Mutations in a nanobody designed against a Methanoculleus Fic-like domain

A loop methionine, surrounded by binder side chains in the starting model, was the most distinctive residue of the target site. The target was the filamentation induced by cAMP protein Fic-like C-terminal domain-containing protein from Methanoculleus, possibly just one domain of it, and the binder was a nanobody. None of the binders was made or assayed, and all structures and binding effects were computed.

Target sequence: MPEGLPAYLPTKLAEAIRNLGQRSPPGQVQQVITELCSIRAYTADELAVLLRRNKKWVFRSYLSPLLRAGILEYTIAKNPRHPMQAYRTKK

Starting nanobody: QVKLQESGGGLVQPGGSLRLSCASSVPISRFFAMGWYRQAPGKQRELVAGILNNGSTKYADSVKGRFTISRDDAKNTVFLQMNSLTTEDTAVYYCNAVETSGDSQSEYWGQGTQVTVSS

Predicted structure:
């Protein structure tokens, strides 16, 4: 049973995550990531699990573009490649 | 001044267990992340296990199921329980902590503790 969603997520966001498929448009996935990361910082590993996607694909296809657009930011800004890096939505 | 002190390393036979401790001179609640890294001779330092301030953990694939990271905030200490050790686990193990606070970010390292797995 896919019970991996945190209880604190808004119902609408949790449903959006459950409804994501592997063929979902990149912009839809990016919107979900932006909403998740506005609640708290997430690692790429955590996002890969929540989104049921490969970690390298999550970074290349979603995180990197959101970082370049200034929508997301690194939590460990001085070392972007830190093994414990996490991403949060810029406010 | 933040200090991290590792202990618990040593010599152990293959299949054995060790428990590493990393004591912090300050409350570990200050850190965004703490973790254990290891470096074998001639190799790059690699993450073994990490723990975020929200309790989330991360493990290297080579140690999943055998190693467990945990924290005890009351003791200002992070632990690494290492089970089913093999010779490939031989390395110096380092404790690391990352503190983030607005624009101020600091990373701290311990001096390391040797783990040697040998028959």
């Amino acid at each position: 049973m896919p019970e991996g969603l945190p209880a604190y997520l808004p119902t609408k966001l949790a449903e959006a995550i459950r409804n994501l498929g592997q063929r979902s448009p990149p912009g839809q996935v990016q919107q979900v990531i932006t909403e998740l990361c506005s609640i708290r910082a997430y690692t790429a590993d955590e996002l890969a699990v929540l989104l049921r996607r490969n970690k390298k694909w999550v970074f290349r296809s979603y995180l990197s573009p959101l970082l370049r657009a200034g929508i997301l930011e690194y939590t460990i800004a001085k070392n972007p490649r830190h093994p414990m890096q996490a991403y949060r939505t810029k406010k | 001044q933040v200090k991290l002190q590792e202990s618990g390393g040593g010599l152990v036979q293959p299949g054995g267990s060790l428990r590493l401790s990393c004591a912090s001179s300050v409350p570990i609640s200050r850190f965004f992340a703490m973790g254990w890294y290891r470096q074998a001779p001639g190799k790059q330092r690699e993450l073994v296990a990490g723990i975020l301030n929200n309790g989330s953990t991360k493990y290297a694939d080579s140690v999943k199921g055998r190693f467990t990271i945990s924290r005890d905030d009351a003791k200002n200490t992070v632990f690494l329980q290492m089970n089913s050790l093999t010779t490939e686990d031989t390395a110096v193990y380092y404790c690391n902590a990352v503190e983030t606070s607005g624009d101020s970010q600091s990373e701290y390292w311990g001096q390391g503790t040797q783990v040697t797995v040998s028959s």

Residues were numbered sequentially along each chain, without an antibody scheme. The methionine, target M84, belonged to a loop that also presented I76, K78, H82 and P83. Each mutant was built on and compared with the template, meaning the best design so far.

The first mutant combined F32Y in CDR1 with Q105L in CDR3, and predicted affinity fell sharply. Binder F32 had rested against target T75, I76 and A86, while Q105 had hydrogen-bonded to the target backbone at A77 and K78. A leucine side chain cannot make such bonds, but the mutant could not be placed reliably, and neither mutation could be blamed alone.

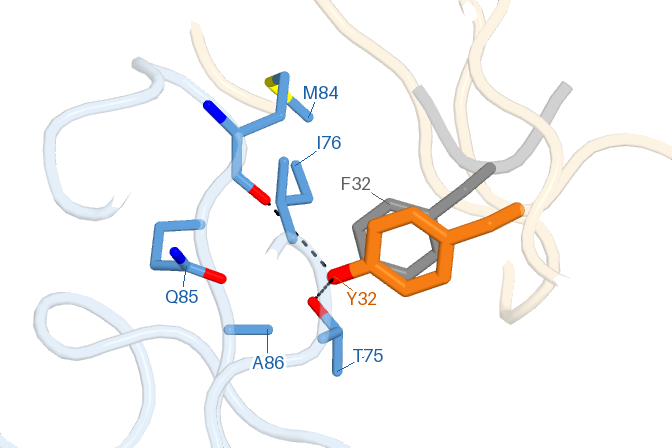
Binder F32Y, with the old side chain in gray, the new one in orange, and target T75, I76, M84, Q85 and A86 in blue. Throughout, dashed lines are the polar contacts of just the one model drawn; the discussion ignores those that don't recur across predictions.

With Q105E, predicted affinity rose. The glutamate kept the glutamine's contacts with target I76, A77 and K78, hydrogen bonds included, and its own backbone gained a hydrogen bond to K78. That bond may explain the gain. A negative charge near the lysine could also have contributed, although no salt bridge appeared. This mutant became the template.

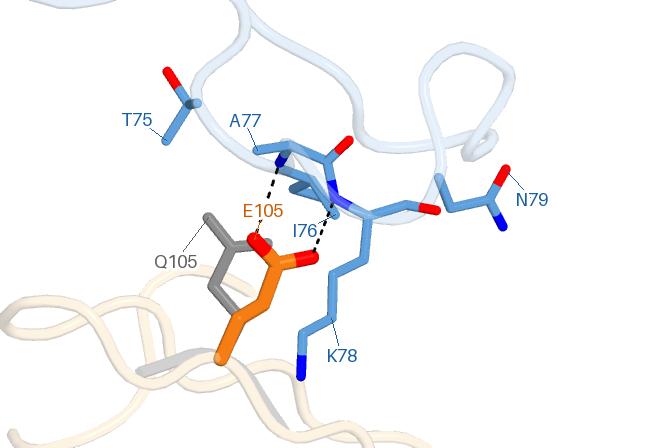
Binder Q105E beside target I76, A77 and K78.

The CDR2 mutation K58F was expected to hurt. Although close to the like charge of target K55, the lysine had formed a salt bridge with target D45, hydrogen-bonded to the P83 backbone and lain against M84. Phenylalanine only grazed D45 and P83, and binder F32 lost its contact with target A86. The ring apparently could not compensate for the lost polar interactions.

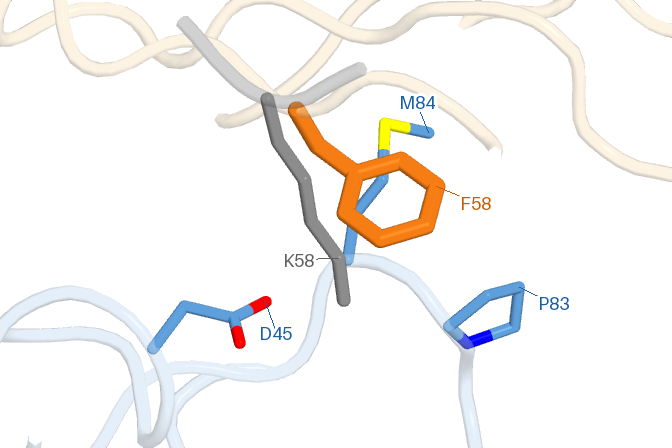
Binder K58F with target D45, P83 and M84.

Pairing F32K with the CDR3 mutation E107S caused a large fall in predicted affinity. One put a charge where an aromatic ring had met target T75, I76 and A86, and the other shortened the side chain that had hydrogen-bonded to target H82. No dependable model of the complex emerged, and either mutation could have been responsible.

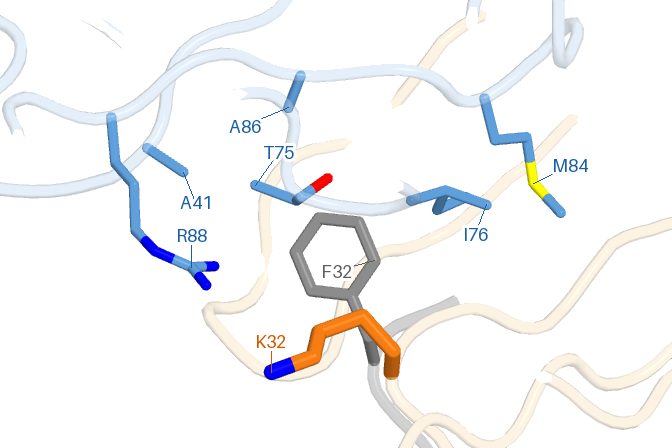
Binder F32K among target A41, T75, I76, M84, A86 and R88.

V98A, in CDR3, was expected to hurt severely. The valine had made nonpolar contact with target I76 and H82. Trimming it to a methyl group probably left a gap against the target loop, although the mutant's placement was too uncertain to confirm this.

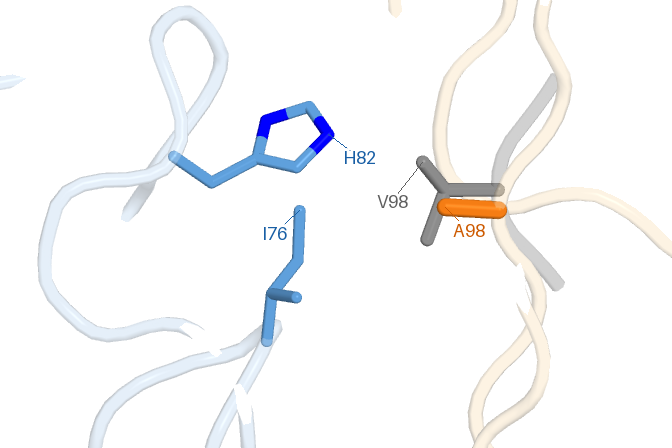
Binder V98A next to target I76 and H82.

Predicted affinity was essentially unchanged by L52I in CDR2. Leucine had sat against target M84, whereas isoleucine, which branches closer to the backbone, lightly brushed T43, E46 and M84. The looser but wider contact seemed an even exchange, and the template kept its leucine.

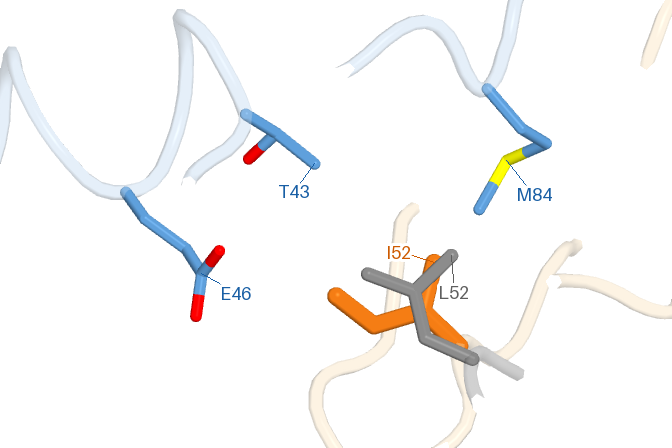
Binder L52I with target T43, E46 and M84.

When E107L was introduced, predicted affinity fell steeply. The glutamate's hydrogen bond to target H82 disappeared, and leucine found no lasting partner. Binder A33 and L47 also lost contact with target M84, as did binder V98 with H82. These wider losses suggested that the polar bond helped hold the target loop against the nanobody.

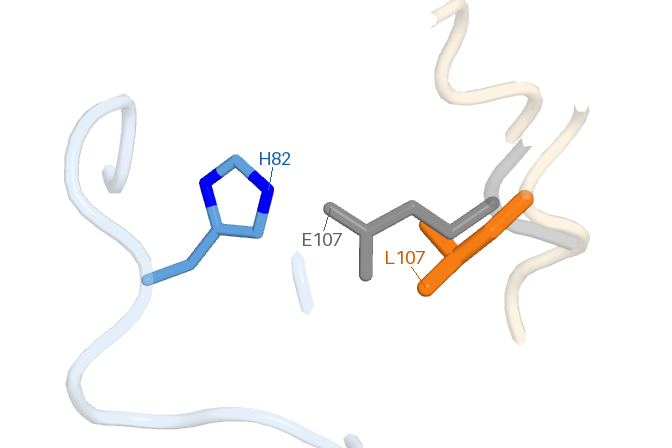
Binder E107L and target H82.

L52Y was expected to help. The tyrosine retained contact with target M84, extended to T43 and hydrogen-bonded to the M84 backbone, although binder K58 no longer lay against M84. A larger side chain with a hydroxyl probably suited this spot because it could engage both the methionine and the polar backbone, which leucine and isoleucine could not. The template now carried L52Y and Q105E.

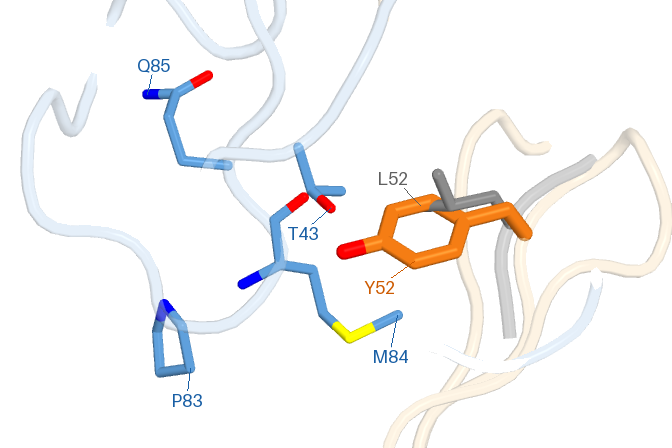
Binder L52Y beside target T43, P83, M84 and Q85.

The CDR3 mutation T100I made no appreciable difference to predicted affinity. Contact at this position shifted from target I76 to T75, and binder V98 lost touch with target H82. The more hydrophobic side chain appeared to rearrange the packing without improving it, and it was not retained.

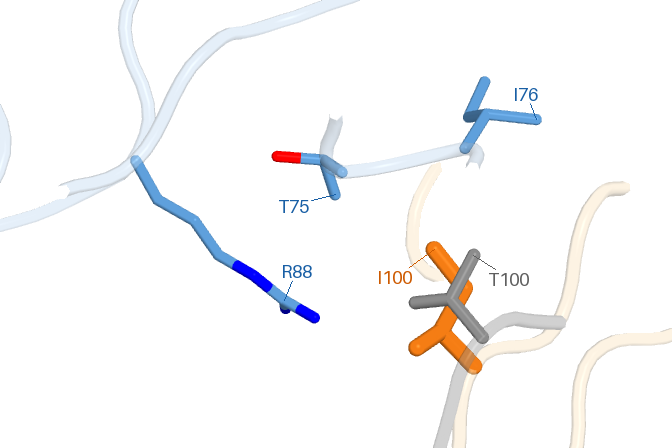
Binder T100I with target T75, I76 and R88.

In the mutant combining F32Y with the reversion Y52L, predicted affinity fell. Binder Y32 stayed against target T75 and I76 and gained a hydrogen bond to the M84 backbone. Binder L52 still met M84 but lacked the tyrosine's hydrogen bond and T43 contact, while binder K58 returned to M84. Undoing the earlier gain plausibly explained the fall, and the new bond from position 32 did not make up for it.

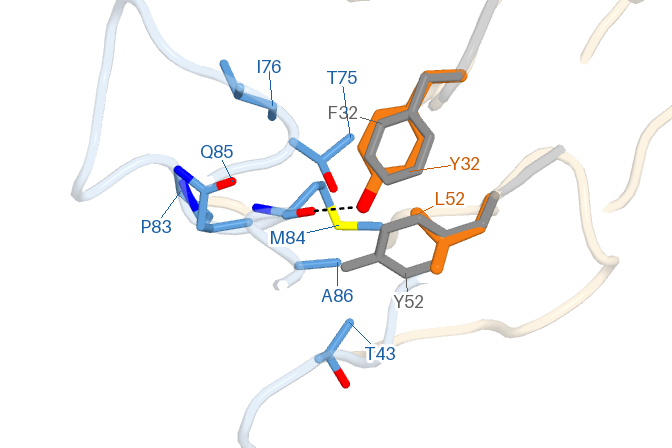
Binder F32Y and Y52L with target T43, T75, I76 and M84.

A33S, in CDR1, was expected neither to help nor to hurt. Serine rested against target M84 as alanine had, and its hydroxyl gained no hydrogen bond to the target. Either small side chain seemed to fit, and the template was unchanged.

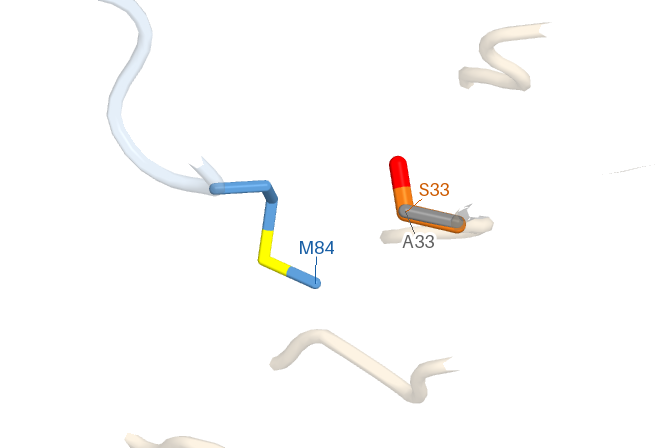
Binder A33S next to target M84.

With E105L, predicted affinity fell a long way. Leucine still touched target I76 and K78, but the hydrogen bonds to A77 and K78 were gone. Contacts of binder framework residue Y37 with target P83, and of binder V98 with target H82, also lapsed. This stretch of target backbone appeared to need a polar partner.

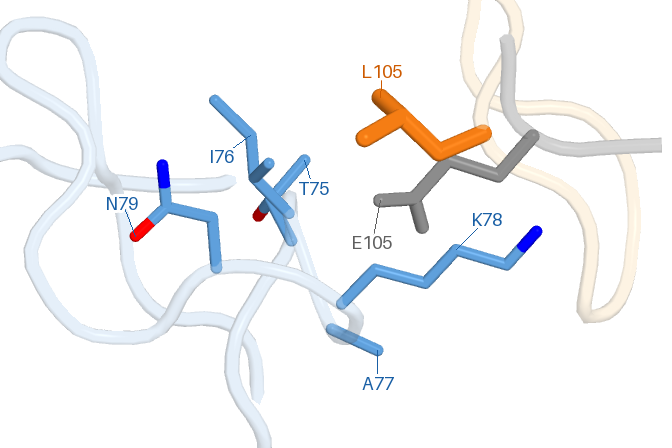
Binder E105L alongside target T75 through N79.

E105F, at the same position, was expected to hurt. The ring spread across target I76, A77, K78 and N79 but formed no hydrogen bonds, and the same contacts of binder Y37 and V98 were lost. Broader packing may have made the penalty milder than with leucine, but the template kept its glutamate.

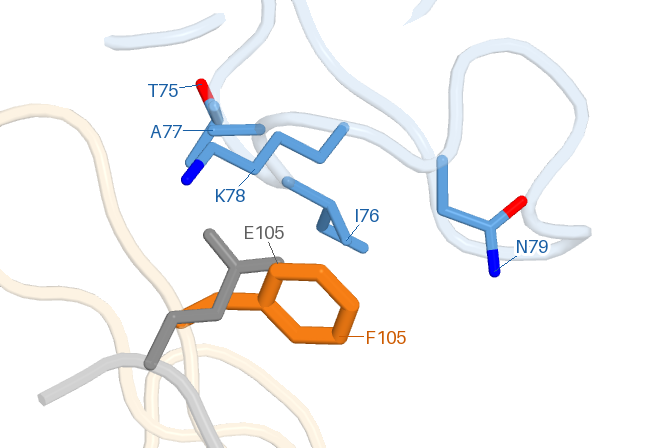
Binder E105F alongside target T75 through N79.

After I51V in CDR2, predicted affinity held about level. Both residues had only glancing contact with target M84, so the shorter side chain probably removed little from the interface. The mutation was not carried forward.

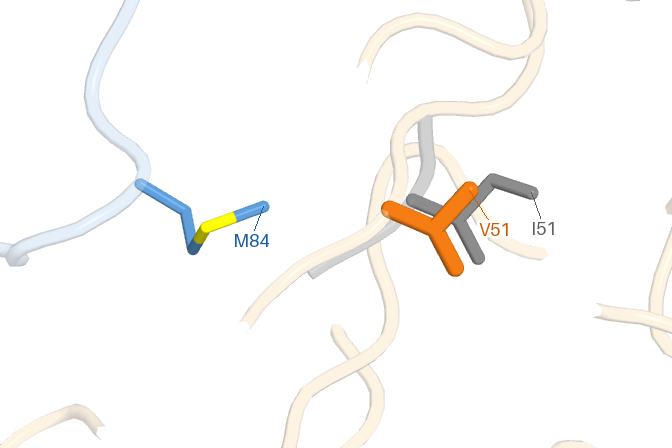
Binder I51V and target M84.

The adjacent mutation G50Y was expected to hurt greatly. Glycine, which has no side chain, had been just within reach of target M84. A bulky ring there may have crowded the space occupied by the methionine, but the mutant gave no trustworthy binding arrangement in which to check this.

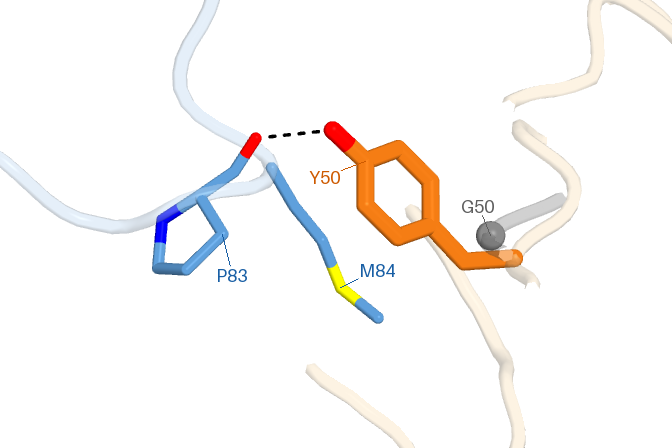
Binder G50Y with target P83 and M84.

T57K, also in CDR2, left predicted affinity about where it was. Neither threonine nor lysine engaged the target consistently, so the added length and charge presumably lay outside the interface. The template kept its threonine.

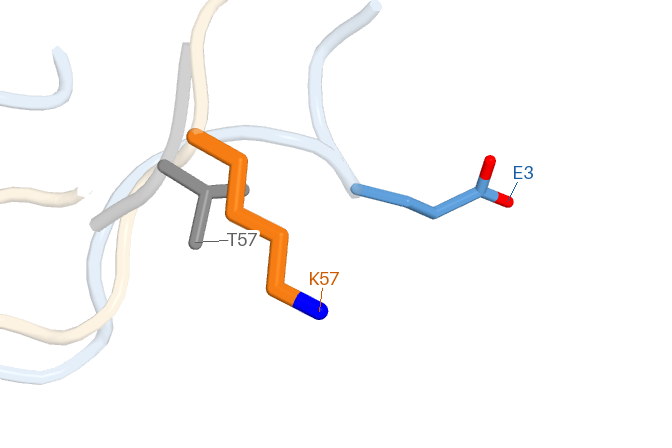
Binder T57K and target E3.

When A33S was combined with the CDR2 mutation N54S, predicted affinity rose. Binder S33 kept the contact with target M84, and binder S54 settled against target R40, which asparagine had only skimmed. Binder V98 lost its contact with target H82. Because A33S alone had been neutral on this template, the gain pointed to N54S, by itself or together with S33, perhaps because the smaller residue fitted more closely against the arginine. Both mutations were kept.

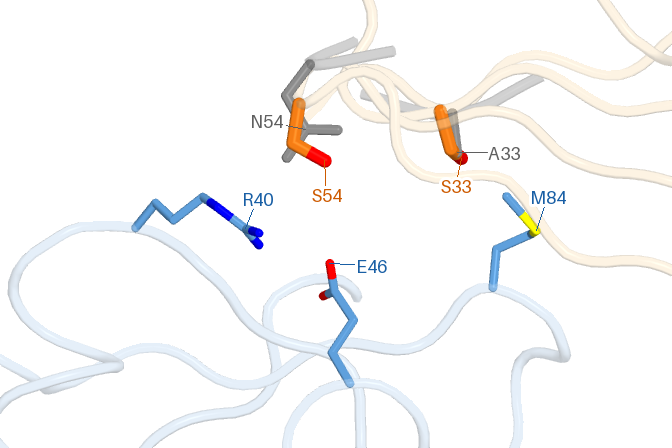
Binder A33S and N54S with target R40, E46 and M84.

The best design overall carried A33S, L52Y, N54S and Q105E. Its predicted affinity was far above that of the starting nanobody, and its interface was modelled with confidence.

Final nanobody: QVKLQESGGGLVQPGGSLRLSCASSVPISRFFSMGWYRQAPGKQRELVAGIYNSGSTKYADSVKGRFTISRDDAKNTVFLQMNSLTTEDTAVYYCNAVETSGDSESEYWGQGTQVTVSS

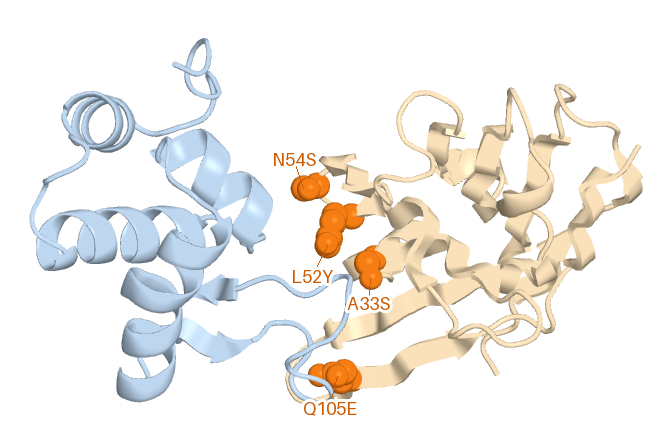
The whole final complex, with the target in pale blue, the binder in pale orange and the side chains that differ from the start as orange spheres.

Overall, the predictions favored a binder that packed around target I76 and M84 while hydrogen-bonding to the loop carrying them. Near I76, this meant an aromatic F32 and a branched, nonpolar V98 on the binder. Around M84, it meant L47, a tyrosine at 52 that reached the target backbone, and small residues at 33 (alanine or serine) and 50 (glycine). Serine at binder position 54 suited target R40.

The favored polar residues were glutamate at binder position 105 for the backbone of target A77 and K78, glutamate at 107 for target H82, and lysine at 58 for the backbone of target P83. That lysine's initial salt bridge was absent from the final model. Binder S56 hydrogen-bonded to target E46 but, like Y37 and L47, was never varied, while positions 51, 57 and 100 tolerated the mutations tried without benefit. The predictions argued against shrinking binder V98, adding bulk at G50, or replacing the hydrogen-bonding side chains at 58, 105 and 107 with hydrophobic ones.